User: The target is a bacterial PemK/MazF family toxin from a type II toxin-antitoxin system. How does the starting nanobody sit on it?

Target: MRRIVRGEVWIVDLGYQGKIRPCVVISQEPEDIDRDLRTVAPFTTQPRRSRFEVPLDVPALSREKSVVDAQNLMTTTSSKFLRKVGRLSGVQLDEVCAAARAWLEL

Starting nanobody: QVQLQESGGGLVQPGGSLRLSCAASGFPFSDYIMSWVRQAPGEGREWVSYISDTGDSKYYARSVKGRFTIARDNVKNTLYLLMDSLKSDDTAVYYCARYDIDNYDSDGFKHWGQGTQVTVSS

This is the structural model for those sequences.
């Protein structure tokens, strides 16, 4: 059984065009009664200097490709998660989640 | 040095089947997401399928879903594509590719095989 834990960085299939990319898991793990869903924030190589973007230092990525787009939140099933490639520190995760909360006004 | 060698292509009639193989060497195959990509004459490259490092997660382009099956053997370092119900639109050179995460902005694949030709015609 594969666990997909909040703060982990995974390569995820985000749907149309067959493109897969690294994403940060920001949702908690579902229990048996919950739907098999995870919400992620994808990395982007086309940053706009938005306040909802978070530059990170992720060992598996070069620096210019290590920006999370916390505005572009996506929810999908565990079957779309292809490979775990790392895990954010608590501080990094807090930054991503703060940007997502700001975007959503929560 | 990363080496990927595809085989199993050929000429087949519509409705037929083929099994492609890709022999991998020069890297720890079981650590990598692998993919099949195809290119028809005069067209750009189209992602066909990819498979997680363990083989537990698989993705198929909508155009092949239900007809193609991707698989891997991490003991033999071999990637497979079983193609059923072939159509003329499936005619293309099929490439085996290794996903490199730092190339996700260019479809994520930096290392490719030489390709194997699949031709579907009556």
């Amino acid at each position: 059984m594969r666990r997909i834990v909040r703060g982990e960085v995974w390569i995820v299939d985000l749907g149309y065009q067959g493109k897969i990319r690294p994403c940060v898991v920001i949702s908690q793990e579902p229990e048996d009664i919950d739907r098999d869903l995870r919400t992620v924030a994808p990395f982007t190589t086309q940053p706009r200097r938005s306040r909802f973007e978070v530059p990170l230092d992720v060992p598996a990525l070069s620096r210019e490709k290590s920006v999370v787009d916390a505005q572009n939140l996506m929810t999908t099933t565990s079957s779309k998660f292809l490979r775990k490639v790392g895990r954010l520190s608590g501080v990094q995760l807090d930054e991503v989640c703060a940007a997502a909360r700001a975007w959503l006004e929560l | 040095q990363v080496q990927l060698q595809e085989s199993g292509g050929g000429l087949v009639q519509p409705g037929g089947s083929l099994r492609l193989s890709c022999a991998a060497s020069g890297f720890p195959f079981s650590d990598y997401i692998m993919s099949w990509v195809r290119q028809a004459p005069g067209e750009g490259r189209e992602w066909v399928s990819y498979i997680s490092d363990t083989g537990d997660s698989k993705y198929y382009a909508r155009s092949v879903k239900g007809r193609f099956t991707i698989a891997r053997d991490n003991v033999k370092n071999t990637l497979y594509l079983l193609m059923d119900s072939l159509k003329s639109d499936d005619t293309a050179v099929y490439y085996c590719a290794r996903y490199d995460i730092d190339n996700y902005d260019s479809d994520g694949f930096k290392h490719w095989g030489q390709g194997t030709q699949v031709t579907v015609s009556s």

Reply: The structures and outcomes here are all computed predictions, not measurements. Numbering runs sequentially along each chain, without an antibody scheme.

Binder Ile33 in CDR1 and Tyr99 in CDR3 cover target Ile11 and Ile20, while CDR2 reaches target Leu82 and Arg83. Further along CDR3, Tyr104 lies against target Pro22, Phe43 and their neighbours, and Asp105 and Asp107 pair with target Lys65 and Lys19.

User: What does Asp105→Thr do?

Reply: It gives a predicted loss. The aspartate rests on target Thr45 and forms a salt bridge with Lys65, which neutral threonine cannot make. That may be the cost, though the variant has no reliable pose. The starting design remains the current lead.

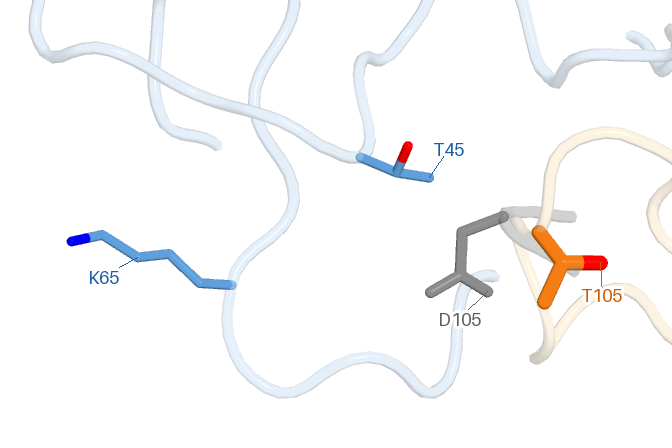
Asp105→Thr beside target Thr45 and Lys65, with the old side chain gray, the new one orange and target residues blue. These views use one predicted model apiece and draw its polar contacts as dashes; a bond that most other predictions lack is treated as absent in the text.

User: And Ile101→Val, also in CDR3?

Reply: The modelled interface improves, making this the current lead. Valine, a carbon shorter, keeps target Ile11, Pro22 and Leu61 but lets go of Ala60 and Val85. Binder Tyr59 gains a hydrogen bond to the backbone of target Lys80, so the smaller side chain may let the nanobody settle differently.

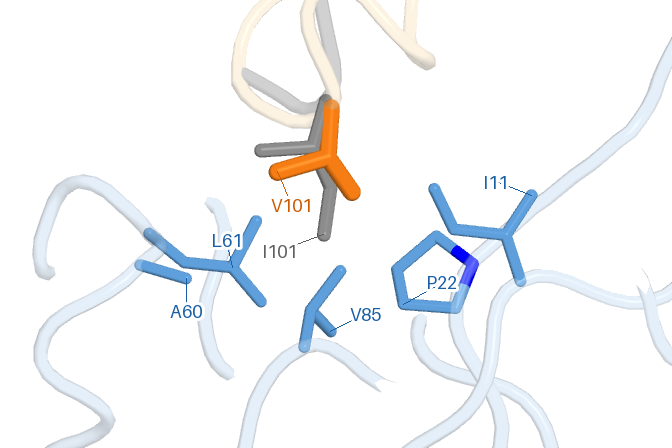
Ile101→Val among target Ile11, Pro22, Ala60, Leu61 and Val85.

User: What about Tyr32→Val/Tyr50→Leu/Tyr104→Leu?

Reply: A large predicted loss follows, with no dependable pose. Binder Tyr32 only grazes target Arg83, but Tyr50 hydrogen-bonds to the target backbone at Gly18, and Tyr104 at Thr44 and Lys65. Leucine offers neither ring nor hydroxyl, a plausible cost, though no swap can be singled out.

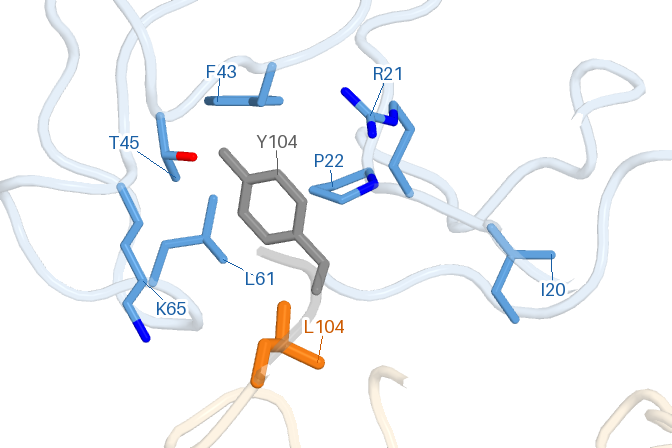
Tyr104→Leu laid onto the earlier pose, near target Pro22, Phe43 and Lys65.

User: How does Tyr50→Leu/Ser52→Arg/Val101→Ala fare?

Reply: The modelled interface deteriorates sharply. Arginine may crowd target Leu82, where serine fits, while leucine and alanine offer less surface to target Ile20 and Ile11 respectively. The design cannot be placed with confidence, so these remain inferences.

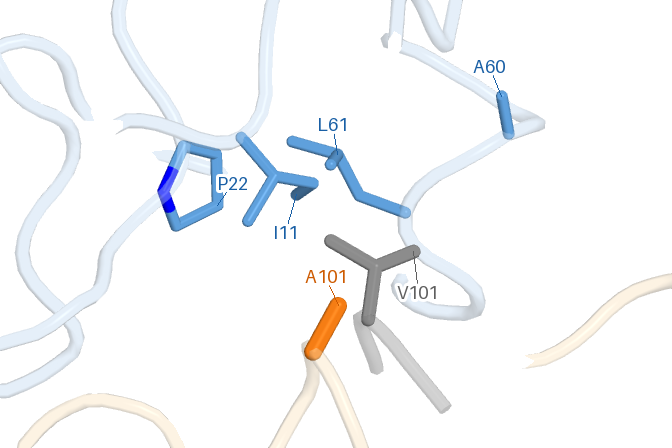
Val101→Ala near target Ile11, Pro22, Ala60 and Leu61.

User: What happens with Asp53→Thr in CDR2?

Reply: It is a predicted loss. Aspartate lies against target Arg83, and its negative charge probably suits that basic neighbourhood. Where threonine would sit is uncertain.

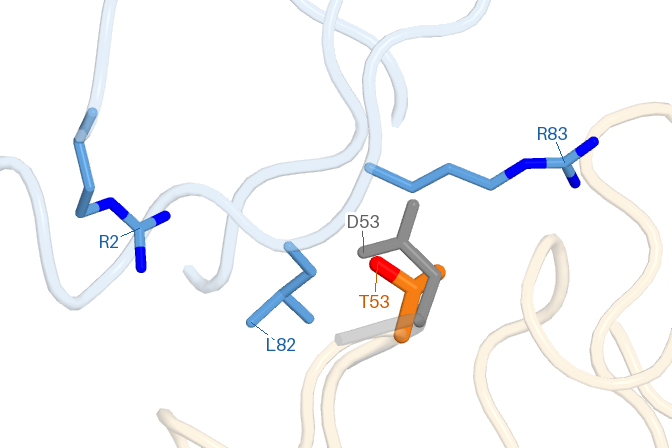
Asp53→Thr beside target Arg2, Leu82 and Arg83.

User: And Ile33→Tyr/Ser57→His/Tyr99→Ile?

Reply: The predicted loss is large, and the pose unresolved. Binder Ile33 nestles among target Ile11, Ile20, Leu82 and Arg83, where tyrosine may be too bulky. Binder Ser57 and Tyr99 hydrogen-bond to the target backbone at Ser79 and Ile20, so any of the swaps could contribute.

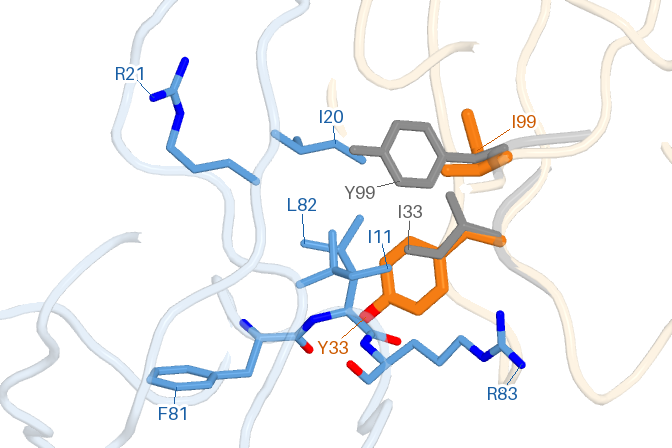
Ile33→Tyr/Tyr99→Ile laid onto the earlier pose, near target Ile11, Ile20 and Leu82.

User: What comes of Asp53→Trp/Val101→Asp/Asp105→Leu?

Reply: The modelled interface deteriorates greatly. This design removes acids near target Arg83 and Lys65 and adds one facing nonpolar Ile11, Pro22 and Leu61. Burying an unpaired charge is usually costly, but no trustworthy pose confirms that here.

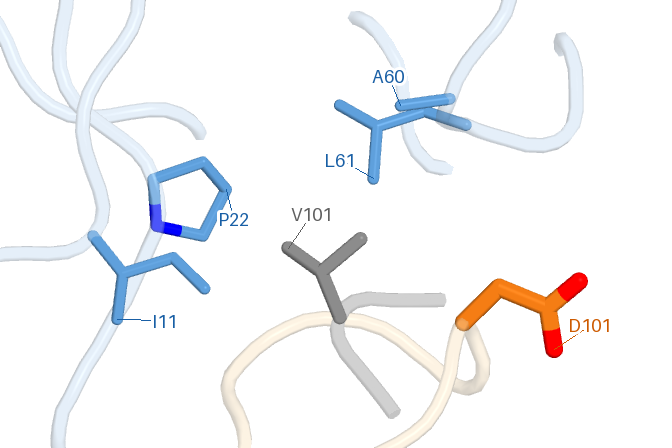
Val101→Asp laid onto the earlier pose, among target Ile11, Pro22, Ala60 and Leu61.

User: How about Asp102→Leu in CDR3?

Reply: That swap brings a predicted loss. Leucine still touches target Leu61 and Ser62, and its backbone still bonds to Lys65. However, aspartate's hydrogen bonds to Ser62 disappear, as does binder Asp105's packing against Lys65. Nonpolar bulk seems a poor substitute for those bonds.

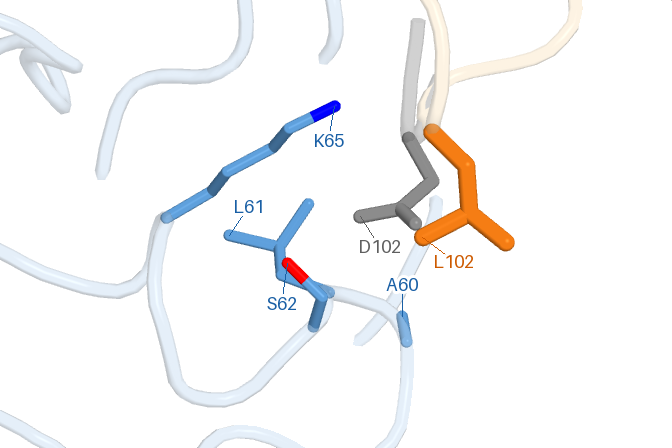
Asp102→Leu beside target Leu61, Ser62 and Lys65.

User: And Ile33→Asp/Asp102→Ser/Asp105→Arg?

Reply: Together they cause a large predicted loss. With no credible pose, chemistry only suggests reasons: an acid enters the patch around target Ile11 and Ile20, serine may miss the bonds to target Ser62, and arginine puts a like charge beside target Lys65.

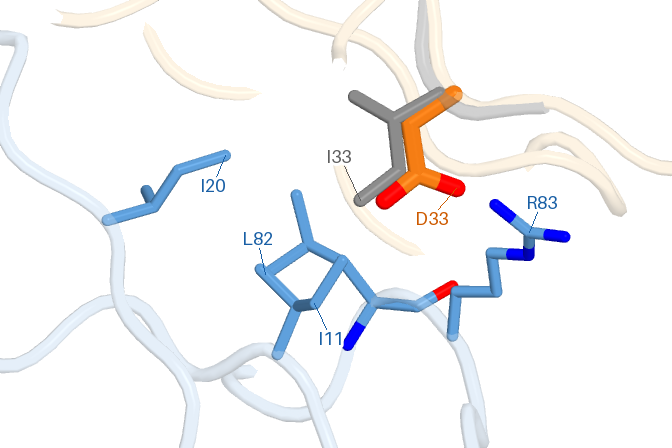
Ile33→Asp laid onto the earlier pose, among target Ile11, Ile20, Leu82 and Arg83.

User: What does Tyr104→Asn do?

Reply: The modelled interface deteriorates severely. Tyrosine spans target Arg21, Pro22, Phe43, Thr45, Leu61 and Lys65. Asparagine can hydrogen-bond but is probably too small and polar to fill that space, although its placement is unclear.

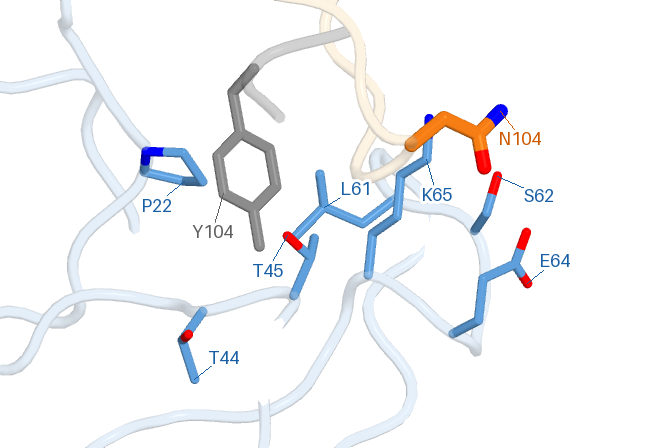
Tyr104→Asn laid onto the earlier pose, near target Pro22, Thr44, Leu61 and Lys65.

User: And Val101→Tyr?

Reply: The result is a predicted loss, with no settled pose. Valine fits between target Ile11, Pro22 and Leu61, where an aromatic ring may lack room. The current lead still carries only Ile101→Val.

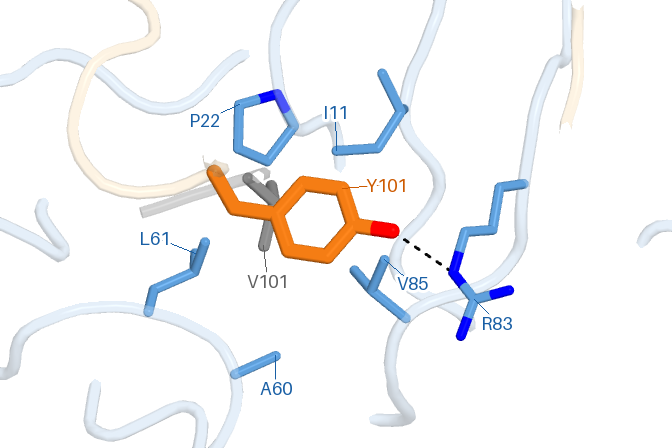
Val101→Tyr among target Ile11, Pro22, Leu61 and Val85.

User: What about Thr54→Ile in CDR2?

Reply: It yields a predicted gain and joins the current lead. Threonine hardly reaches target Arg2, whereas isoleucine rests against it, and binder Asp56 gains a salt bridge to the same arginine. The added nonpolar surface may steady Arg2 for that pairing.

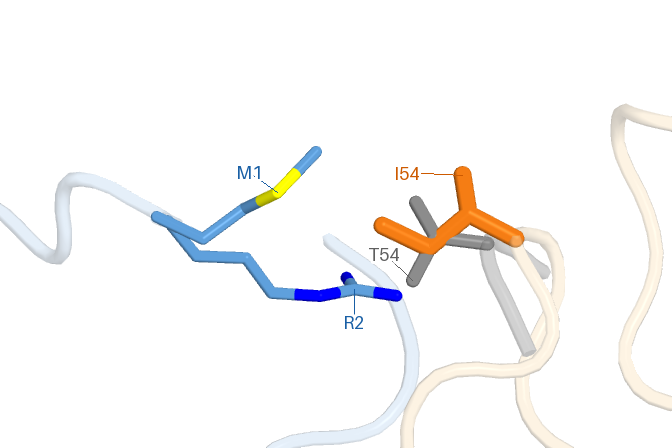
Thr54→Ile beside target Met1 and Arg2.

User: How does Asp105→Thr fare on this background?

Reply: The modelled interface deteriorates, so the swap is dropped. Threonine gives up target Thr45 and the Lys65 salt bridge without finding a stable partner. Binder Val101 also loses target Pro22, and binder Asp102 loses target Leu61 and the Ser62 backbone bond, suggesting that the loop shifts.

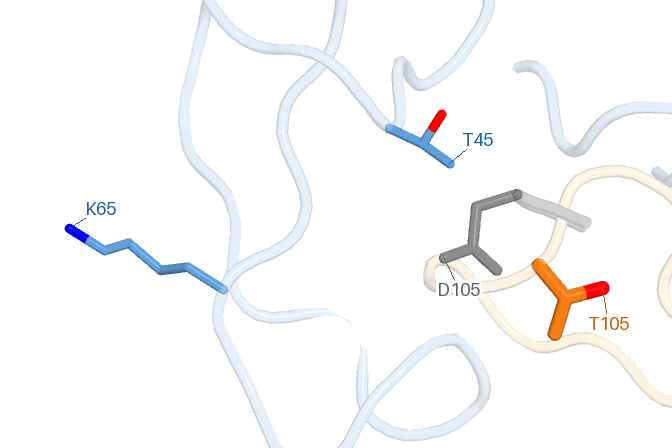
Asp105→Thr near target Thr45 and Lys65.

User: And Ser57→Trp/Tyr99→Phe/Asp102→Leu?

Reply: This design shows a large predicted loss and cannot be reliably positioned. The swaps remove side chains that hydrogen-bond to target Ser79, Ile20 and Ser62. Asp102→Leu is unfavorable alone on an earlier lead, but the share of each swap here is unknown.

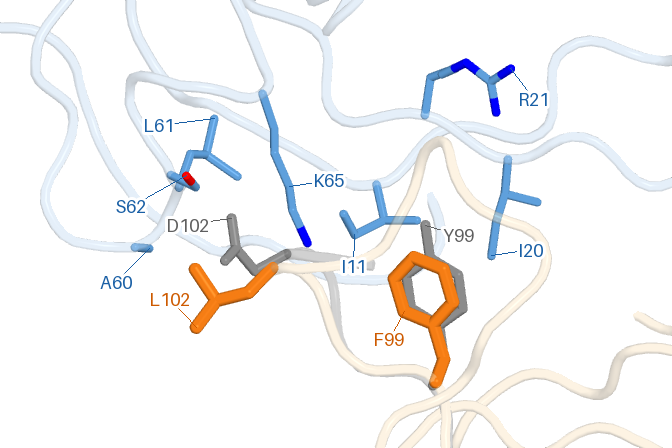
Tyr99→Phe/Asp102→Leu near target Ile11, Ile20, Leu61 and Ser62.

User: What happens with Ile54→Thr/Val101→Ile/Asp102→Tyr?

Reply: The modelled interface deteriorates markedly. Target Arg2 loses its contact with binder position 54 and its salt bridges to Asp53 and Asp56. Binder Ile101 trades target Pro22 and Ala60 for Val85. Binder Tyr102 lies along target Ala60 to Ser62 without aspartate's hydrogen bonds, and Tyr104 loses its bond to target Thr44. New contacts, from binder Asp53 to target Arg83 by a salt bridge and from binder Phe109 to target Ile20, apparently do not compensate.

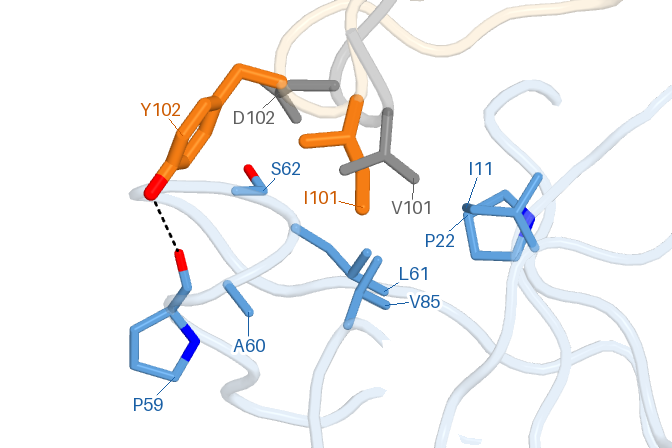
Val101→Ile/Asp102→Tyr near target Ile11, Leu61, Ser62 and Val85.

User: How about Tyr104→Met?

Reply: A large predicted loss results. Methionine keeps only target Pro22 and Phe43, giving up Arg21, Thr44, Thr45, Leu61 and the backbone hydrogen bonds. Binder Val101 and Asp102 shed contacts too. A slender, flexible chain seems unable to replace a broad ring.

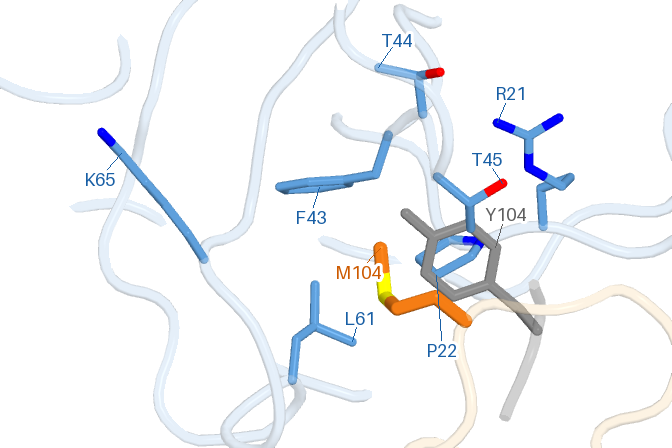
Tyr104→Met among target Arg21, Pro22, Phe43, Thr45 and Leu61.

User: And Tyr99→Phe/Tyr104→Trp/Asp105→Thr?

Reply: The modelled interface improves, and all three swaps enter the current lead. Phe99 keeps target Ile11 and Ile20, and Trp104 keeps tyrosine's packing partners, though both lose their hydrogen bonds to the target backbone. Thr105 touches target Thr45 but not Lys65, and binder Val101 and Asp102 lose some contacts.

In CDR2, Ser57 gains a bond to the backbone of target Phe81, while Tyr59 bonds to target Asp13 and meets Ile20. A larger ring and a resettled CDR2 may outweigh what is lost, but no swap earns the credit alone. Since Asp105→Thr is unfavorable by itself, it may be either offset or better accommodated here.

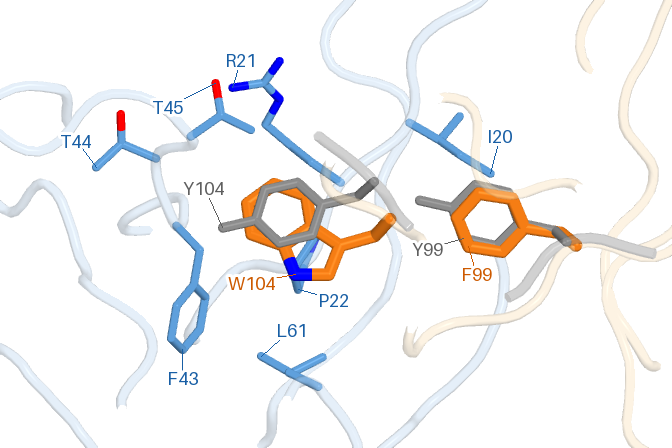
Tyr99→Phe/Tyr104→Trp near target Ile20, Pro22, Phe43 and Leu61.

User: Which design comes out best overall?

Reply: The one carrying Thr54→Ile/Tyr99→Phe/Ile101→Val/Tyr104→Trp/Asp105→Thr. It is a large predicted gain over the start, with moderate confidence in its modelled interface.

Final nanobody: QVQLQESGGGLVQPGGSLRLSCAASGFPFSDYIMSWVRQAPGEGREWVSYISDIGDSKYYARSVKGRFTIARDNVKNTLYLLMDSLKSDDTAVYYCARFDVDNWTSDGFKHWGQGTQVTVSS

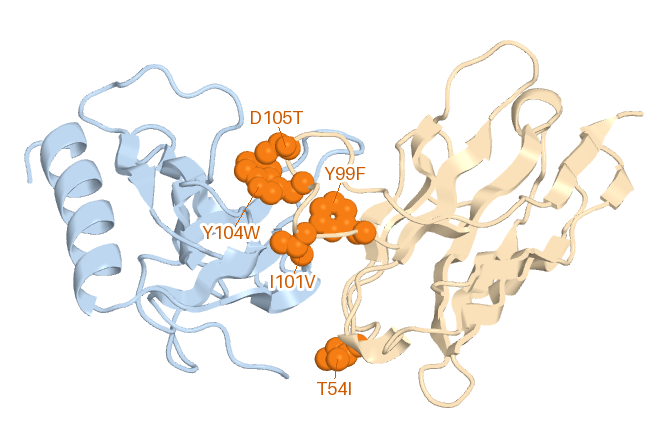
The final complex, with the target pale blue, the binder pale orange and side chains that differ from the start as orange spheres.

User: What does this target want from a binder?

Reply: The predictions favor a broad aromatic ring at binder position 104, against target Pro22, Phe43 and Leu61. Tyrosine or tryptophan fits, while asparagine and methionine do poorly. At binder 101 they favor compact valine over isoleucine or tyrosine. Binder Ile33 and the rings at 50 and 99 cover the patch around target Ile20, though none is tested alone.

Near target Arg2 and Arg83, they favor isoleucine at binder 54 flanked by the acids Asp53 and Asp56. Aspartate also beats leucine at 102 and, as a single swap, threonine at 105, yet the best design does without the Lys65 salt bridge.

They argue against shrinking 104, crowding 101 or neutralizing 53. Less certainly, because the evidence comes from combined swaps, they also discourage charges at the nonpolar positions 33 and 101.